The binder covers a mostly helical surface of a MarR family DNA-binding transcriptional regulator, where nonpolar patches lie among charged side chains and exposed loop backbone.

Target sequence: MSDQTSNPPALDDQLCYALYSASMAIQRVYKPLLDDLGLTYPQYLVLNVLWAEDGQTVGAIAEKLALESSTLTPLLKRLEVAGLVKRTRNPQNERQVVVSLTDAGTAIRSKAGCLGNALLGASLQSPNDLSGLNSDVRRLRDAIYSQLGGWTTPA

The starting design is an 86-residue minibinder: SADAEDDAEEAAESEAALANETNEQEFQRLQRRLERFFREFADGNATRRALKRAMLRMNFLLLQFPDDPRAQDLFFRLMAYLAALQ

Predicted complex (target, then binder):
């Protein structure tokens, strides 16, 4: 009985690995669609933030995505070069950069609708099943962040 | 400390330099900072702030470089440190 209490869970019982590998699978479903749109996945997530509420500071976007502001800087420059966003200084605080959608950045939202359908098709899940899974995963994440303390819960 | 070294590097960074980083340069910057966290944790000195920074950086590496074996290695190493922290 040397293995009973000291052994890690079997691979099939490793929740962190299951979530990691599921995330990789979902991203592989999204990749060809994002490539057709000219976007990386984190660029798509930034656009999602702006589609919900335009005109946010780099710091606010970073907080919502659980990223550092410096990590966003090259990503945002690429979105600006692609003509999807513009970066402007906040007139009330010249140190803050505000990010807003261009007309092209607003328009690409309708072209991105296919990602949800692709996940439904590839996963063989109902919309209700995926919604319930999303709620459970977010609840787990939020509980962990709350116990660690000092975190802003991401979107 | 990792926090002090990260703070010094961030204070020296310019927006123009960050905006012009290639994907590989960005990876290497974040990897260097994660490696710094791993050394400090092994020495028993990791702060909550350093852990938060490590987790934010790892989140980006997984989003931007999901199939890169280096990112996968860093992720499983971070998981091991998180397990030991509890």
């Amino acid at each position: 009985m040397s293995d009973q209490t000291s052994n890690p869970p079997a691979l099939d019982d490793q929740l962190c690995y299951a979530l990691y590998s599921a995330s990789m699978a979902i991203q592989r479903v999204y990749k060809p669609l994002l490539d057709d749109l000219g976007l990386t996945y984190p660029q798509y997530l930034v656009l999602n933030v702006l589609w919900a509420e335009d005109g946010q500071t780099v710091g606010a976007i970073a907080e919502k995505l659980a990223l550092e502001s410096s990590t966003l800087t090259p990503l945002l420059k690429r979105l600006e070069v692609a003509g999807l966003v513009k970066r402007t200084r906040n007139p009330q605080n010249e140190r803050q950069v505000v990010v807003s959608l261009t007309d092209a950045g607003t328009a690409i939202r309708s072209k991105a609708g296919c990602l949800g359908n692709a996940l439904l098709g590839a996963s063989l899940q109902s919309p209700n099943d995926l919604s319930g899974l999303n709620s459970d995963v977010r609840r787990l994440r939020d509980a962990i962040y709350s116990q660690l303390g000092g975190w802003t819960t991401p979107a | 400390s990792a926090d002090a070294e990260d703070d010094a590097e961030e204070a020296a960074e310019s927006e123009a330099a960050l905006a012009n980083e290639t994907n590989e340069q960005e990876f290497q910057r974040l990897q260097r900072r994660l490696e710094r966290f791993f050394r400090e944790f092994a020495d028993g000195n990791a702060t909550r702030r350093a852990l938060k920074r490590a987790m934010l950086r790892m989140n980006f590496l997984l989003l931007q470089f999901p199939d890169d074996p280096r990112a996968q290695d860093l992720f499983f190493r971070l998981m091991a440190y998180l397990a030991a922290l509890q």

Binder helix 4 lies across target Y41, P42, L45, the A66 to E68 loop and W151. Helix 2 and the residues after it meet target S70, T73, K77 and R78, while helix 5 covers target C16, Y17 and Y20. All structures and the effects of each sequence change are inferred from computational prediction, not measured. Substitution positions always refer to the binder.

Relative to the starting design, L to R at position 56 with L to K at position 63 makes the predicted interaction much weaker. Binder L56 originally rests against target A66, L67, E68 and W151, and binder L63 against target Y41, P42 and L45. The variant cannot be placed reliably on the target. Burying charge in these largely nonpolar sites is a plausible cause, although the two effects cannot be separated.

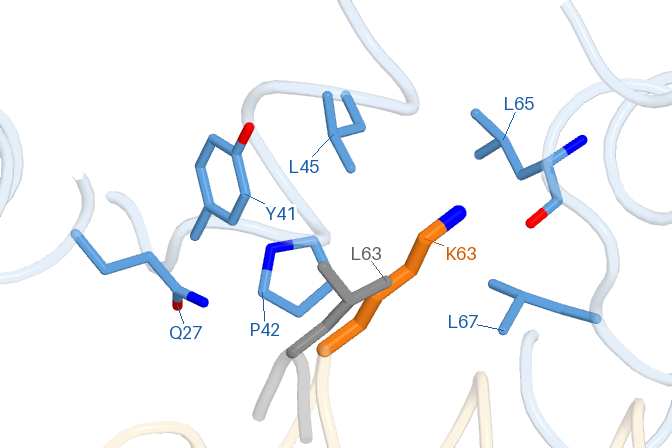
L to K at position 63, laid onto the earlier pose near target Y41, P42 and L45, with the old side chain gray, the new one orange and target residues blue. The close-ups each come from a single predicted structure, whose polar contacts are dashed; the discussion ignores those that don't recur across predictions.

In the variant with N to V at position 59, predicted recognition of the target is about equal to that of the start. Binder N59, on helix 4, hydrogen bonds to the backbone of target L65 and A66 and touches L67. Valine keeps no stable contact, suggesting that these interactions are dispensable. The starting design is retained.

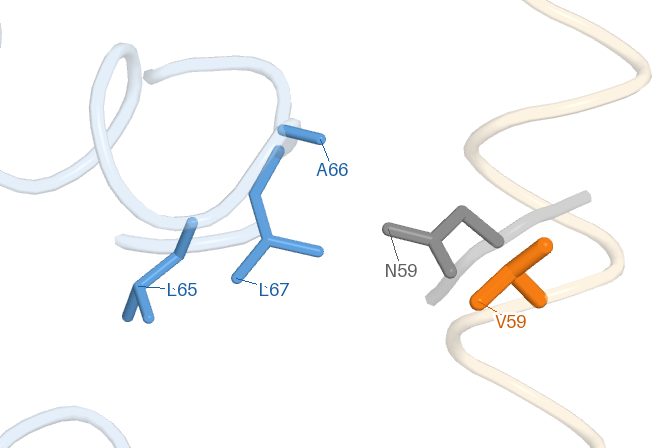
N to V at position 59, beside target L65, A66 and L67.

Against the target, the form with E to L at position 21 is predicted to perform far better than the start, and it becomes the best design so far. This loop position makes a backbone hydrogen bond to target R78 with either residue. Elsewhere, binder R29 gains a hydrogen bond to target S70, and binder N59 loses its contacts with target L65 and L67. These shifts do not readily explain so large a gain, though leucine may suit the nearby nonpolar ring of target P74 better than a carboxylate does.

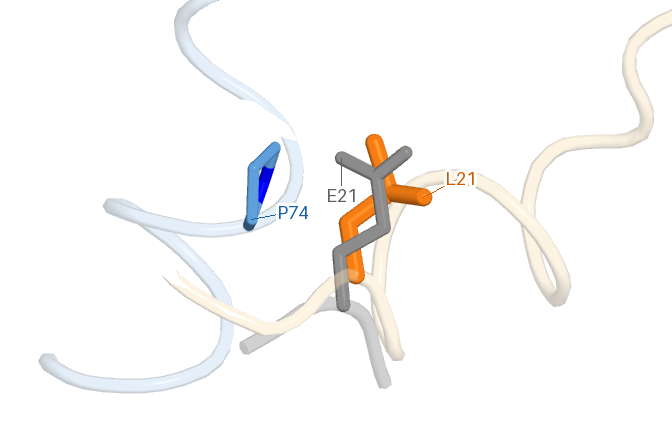
E to L at position 21, beside target P74.

Calculations indicate that N in place of L at position 18 strongly disfavors complex formation compared with the best design so far. Binder L18, on helix 2, sits against target S70 and T73, whereas asparagine reaches only T73. The bond from binder R29 to target S70 also disappears. A polar amide seems a poor replacement for leucine's nonpolar surface here.

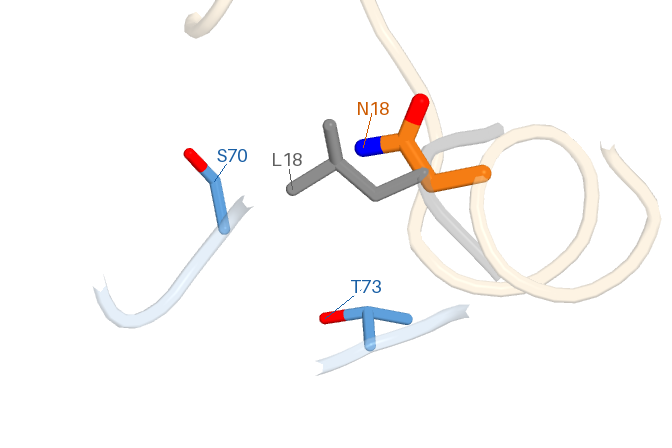
L to N at position 18, beside target S70 and T73.

With L to M at position 18 and L to F at position 63, modelled binding drops sharply. Methionine keeps target T73 but loses S70, while phenylalanine retains target Y41, P42 and L45 and adds L67. The loss could reflect poorer packing at position 18, an awkward fit of the larger ring, or both.

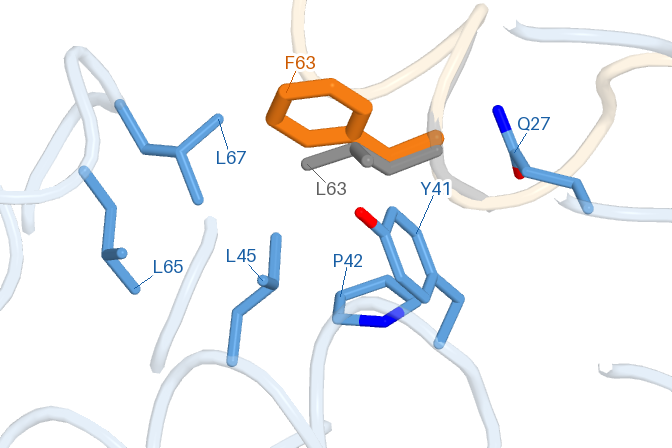
L to F at position 63, among target Y41, P42, L45 and L67.

If L is changed to A at position 18, binding is likely to be poorer than in the best design so far. Alanine touches target P74 instead of S70 and T73, and binder N23 and R29 lose their hydrogen bonds to the target. A methyl group is probably too small to fill the space that leucine occupies.

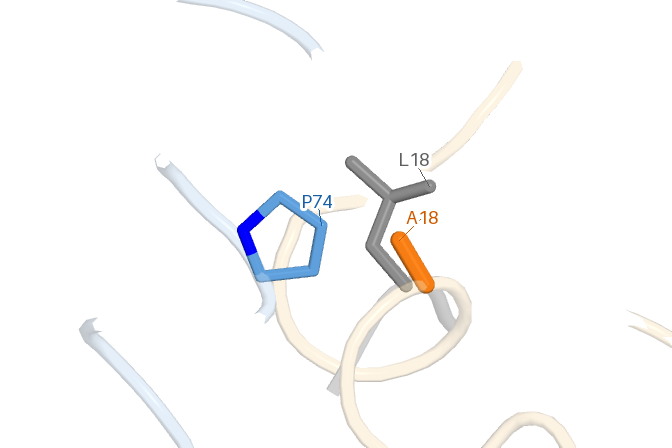
L to A at position 18 near target P74, with the old binder laid onto the new pose.

Relative to the best design so far, R to N at position 29 makes the predicted interaction neither clearly stronger nor weaker, and arginine stays. This helix 3 position gives up its hydrogen bond to target S70 and forms nothing lasting in exchange. That bond is therefore unlikely to account for the earlier results at positions 21 and 18.

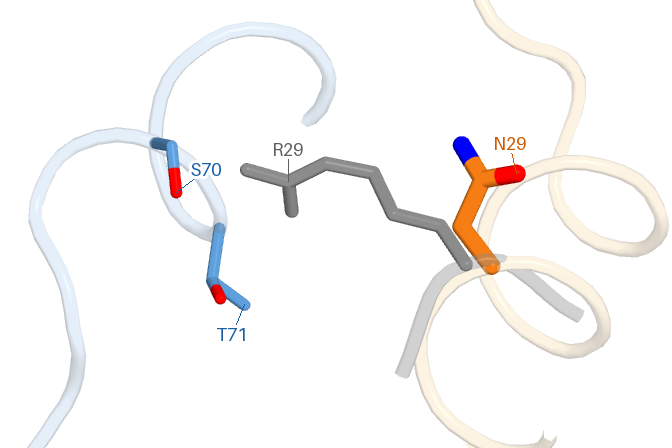
R to N at position 29, near target S70 and T71.

In the variant with L to K at position 62 and F to L at position 76, computed recognition is essentially unchanged, and neither substitution is kept. Lysine on helix 4 still lies against target Y20, presumably through its hydrocarbon stem. On helix 5, leucine loses the contacts that phenylalanine makes with target Y17 and Y20, while binder Q64 gains a hydrogen bond to target T40. This aromatic patch appears tolerant, unless opposing effects cancel.

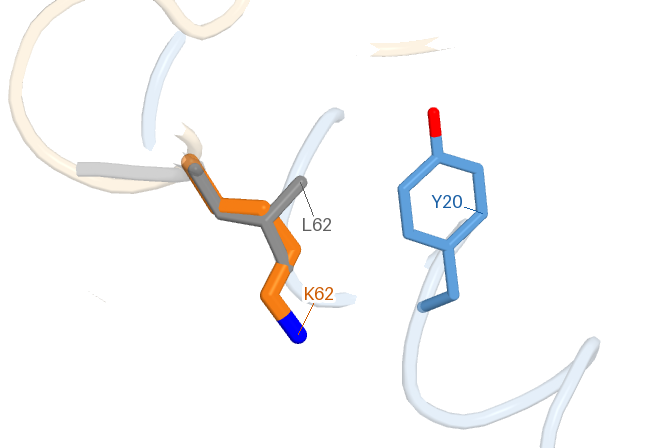
L to K at position 62, beside target Y20.

Against the target, the form with L to N at position 63 is expected to perform far worse than the best design so far. Leucine nestles against target Y41, P42 and L45, but with asparagine no dependable bound arrangement emerges. Because the two residues are similar in size, this single substitution points to a need for nonpolar character.

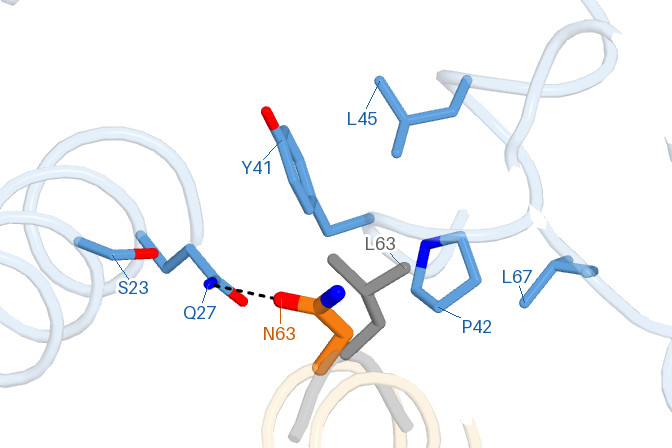
L to N at position 63, near target Y41, P42, L45 and L67.

Calculations indicate that L to V at position 18 with R to E at position 53 strongly disfavors complex formation. Beforehand, binder L18 contacts target S70 and T73, and binder R53 on helix 4 only grazes target E68. The variant's placement is too uncertain to assign contacts. Valine's shorter reach and repulsion between the new glutamate and target E68 are both possible causes.

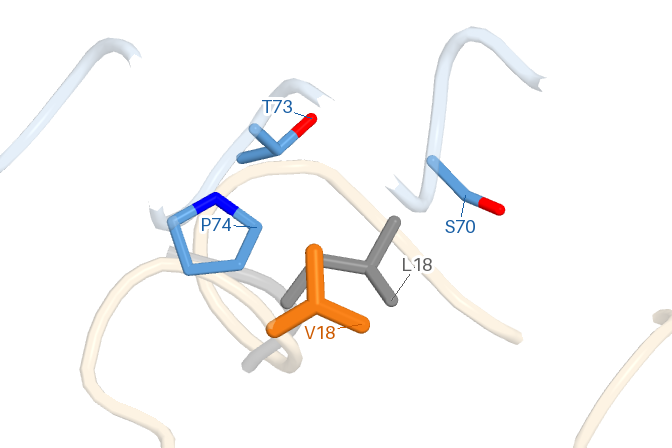
L to V at position 18, near target S70, T73 and P74.

With N to D at position 23 and D to E at position 67, modelled binding rises, and both substitutions join L21 in the best design so far. On helix 3, aspartate turns a hydrogen bond with target R78 into a salt bridge. Binder loop residue D67 pairs with target R28 in the start but only brushes target M24 once L21 is present, and the longer glutamate restores that bridge. Binder Q64 also gains contact with target T40. Better charge pairing probably helps, although neither substitution can be credited alone.

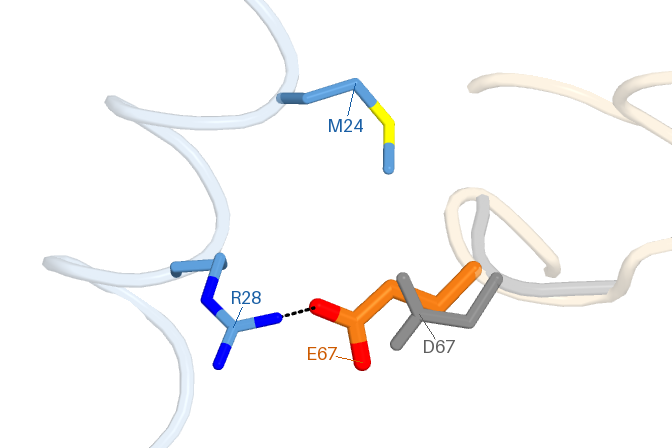
D to E at position 67, near target M24 and R28.

If E is changed to M at position 26, binding is likely to be better, and this substitution is also carried forward. Glutamate on helix 3 scarcely reaches target T71 and P74, whereas methionine settles against both. Its flexible, nonpolar chain seems a better match for the threonine methyl group and the proline ring.

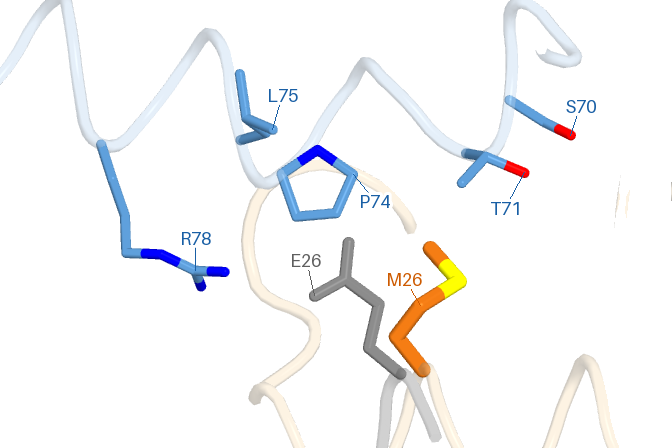
E to M at position 26, near target T71, P74 and L75.

Relative to the best design so far, L to T at position 18 with M to V at position 55 makes the predicted interaction weaker. Threonine holds target T73 but not S70, and valine on helix 4 preserves contact with target W151. The salt bridge from binder E15 to target R87 is also lost. The result fits the other substitutions at position 18, though valine may contribute.

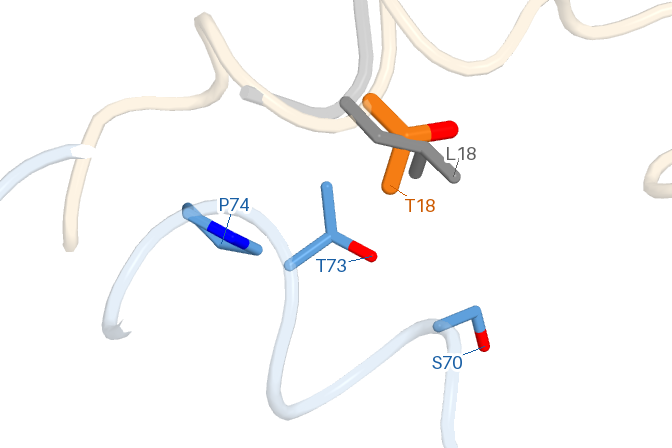
L to T at position 18, near target S70, T73 and P74.

In the variant with R to W at position 48 and L to I at position 56, predicted recognition is poorer than in the best design so far. On helix 4, tryptophan trades a hydrogen bond to the backbone of target L148 for packing against that residue. Isoleucine keeps target A66, L67 and W151 but loses E68. Either the missing hydrogen bond or the altered side-chain branching could be responsible.

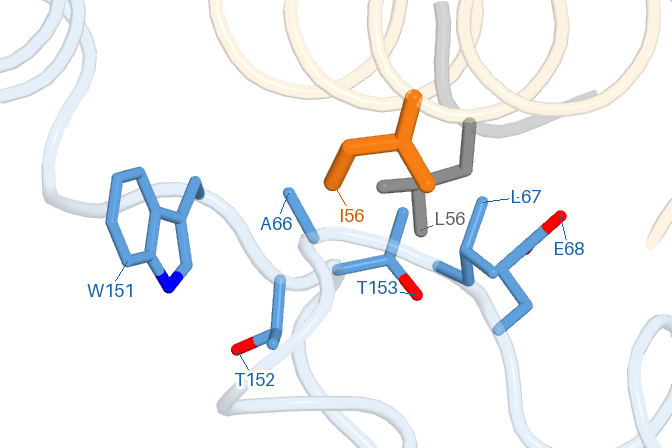
L to I at position 56, among target A66, L67, E68 and W151.

Against the target, the form with R to H at position 57 and N to F at position 59 is computed to perform worse than the best design so far. Histidine on helix 4 offers target E68 a hydrogen bond in place of arginine's salt bridge and packing. Phenylalanine exchanges a hydrogen bond to the backbone of target A66 for contact with L67. The earlier tolerance of valine at position 59 makes the lost salt bridge a reasonable suspect, but a bulky ring may carry its own cost.

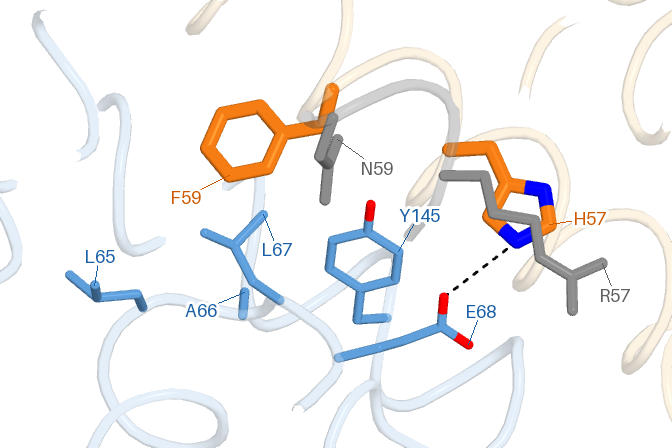
R to H at position 57 and N to F at position 59, near target A66, L67 and E68.

The best design overall combines E to L at position 21, N to D at position 23, E to M at position 26 and D to E at position 67. It ranks far above the start, and its interface is predicted with confidence.

Final sequence: SADAEDDAEEAAESEAALANLTDEQMFQRLQRRLERFFREFADGNATRRALKRAMLRMNFLLLQFPEDPRAQDLFFRLMAYLAALQ

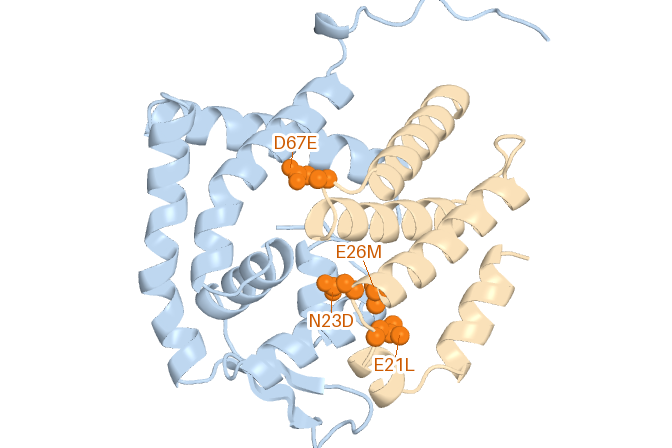
The final complex, with the target pale blue, the binder pale orange and side chains that differ from the start as orange spheres.

The predictions favor a binder anchored by leucine at position 18, against target S70 and T73, and at position 63, against target Y41, P42, L45 and L67. They also favor nonpolar side chains at positions 21 and 26, both of which contact target P74 in the final design. Around these sites, the preferred pairing puts aspartate at position 23 opposite target R78 and glutamate at position 67 opposite target R28. Binder R48, L56 and R57 appear worth keeping, on evidence from paired substitutions only, while positions 29, 59, 62 and 76 show some tolerance. The predictions argue against shrinking position 18, placing polar residues at 18 or 63, and leaving glutamate beside target P74.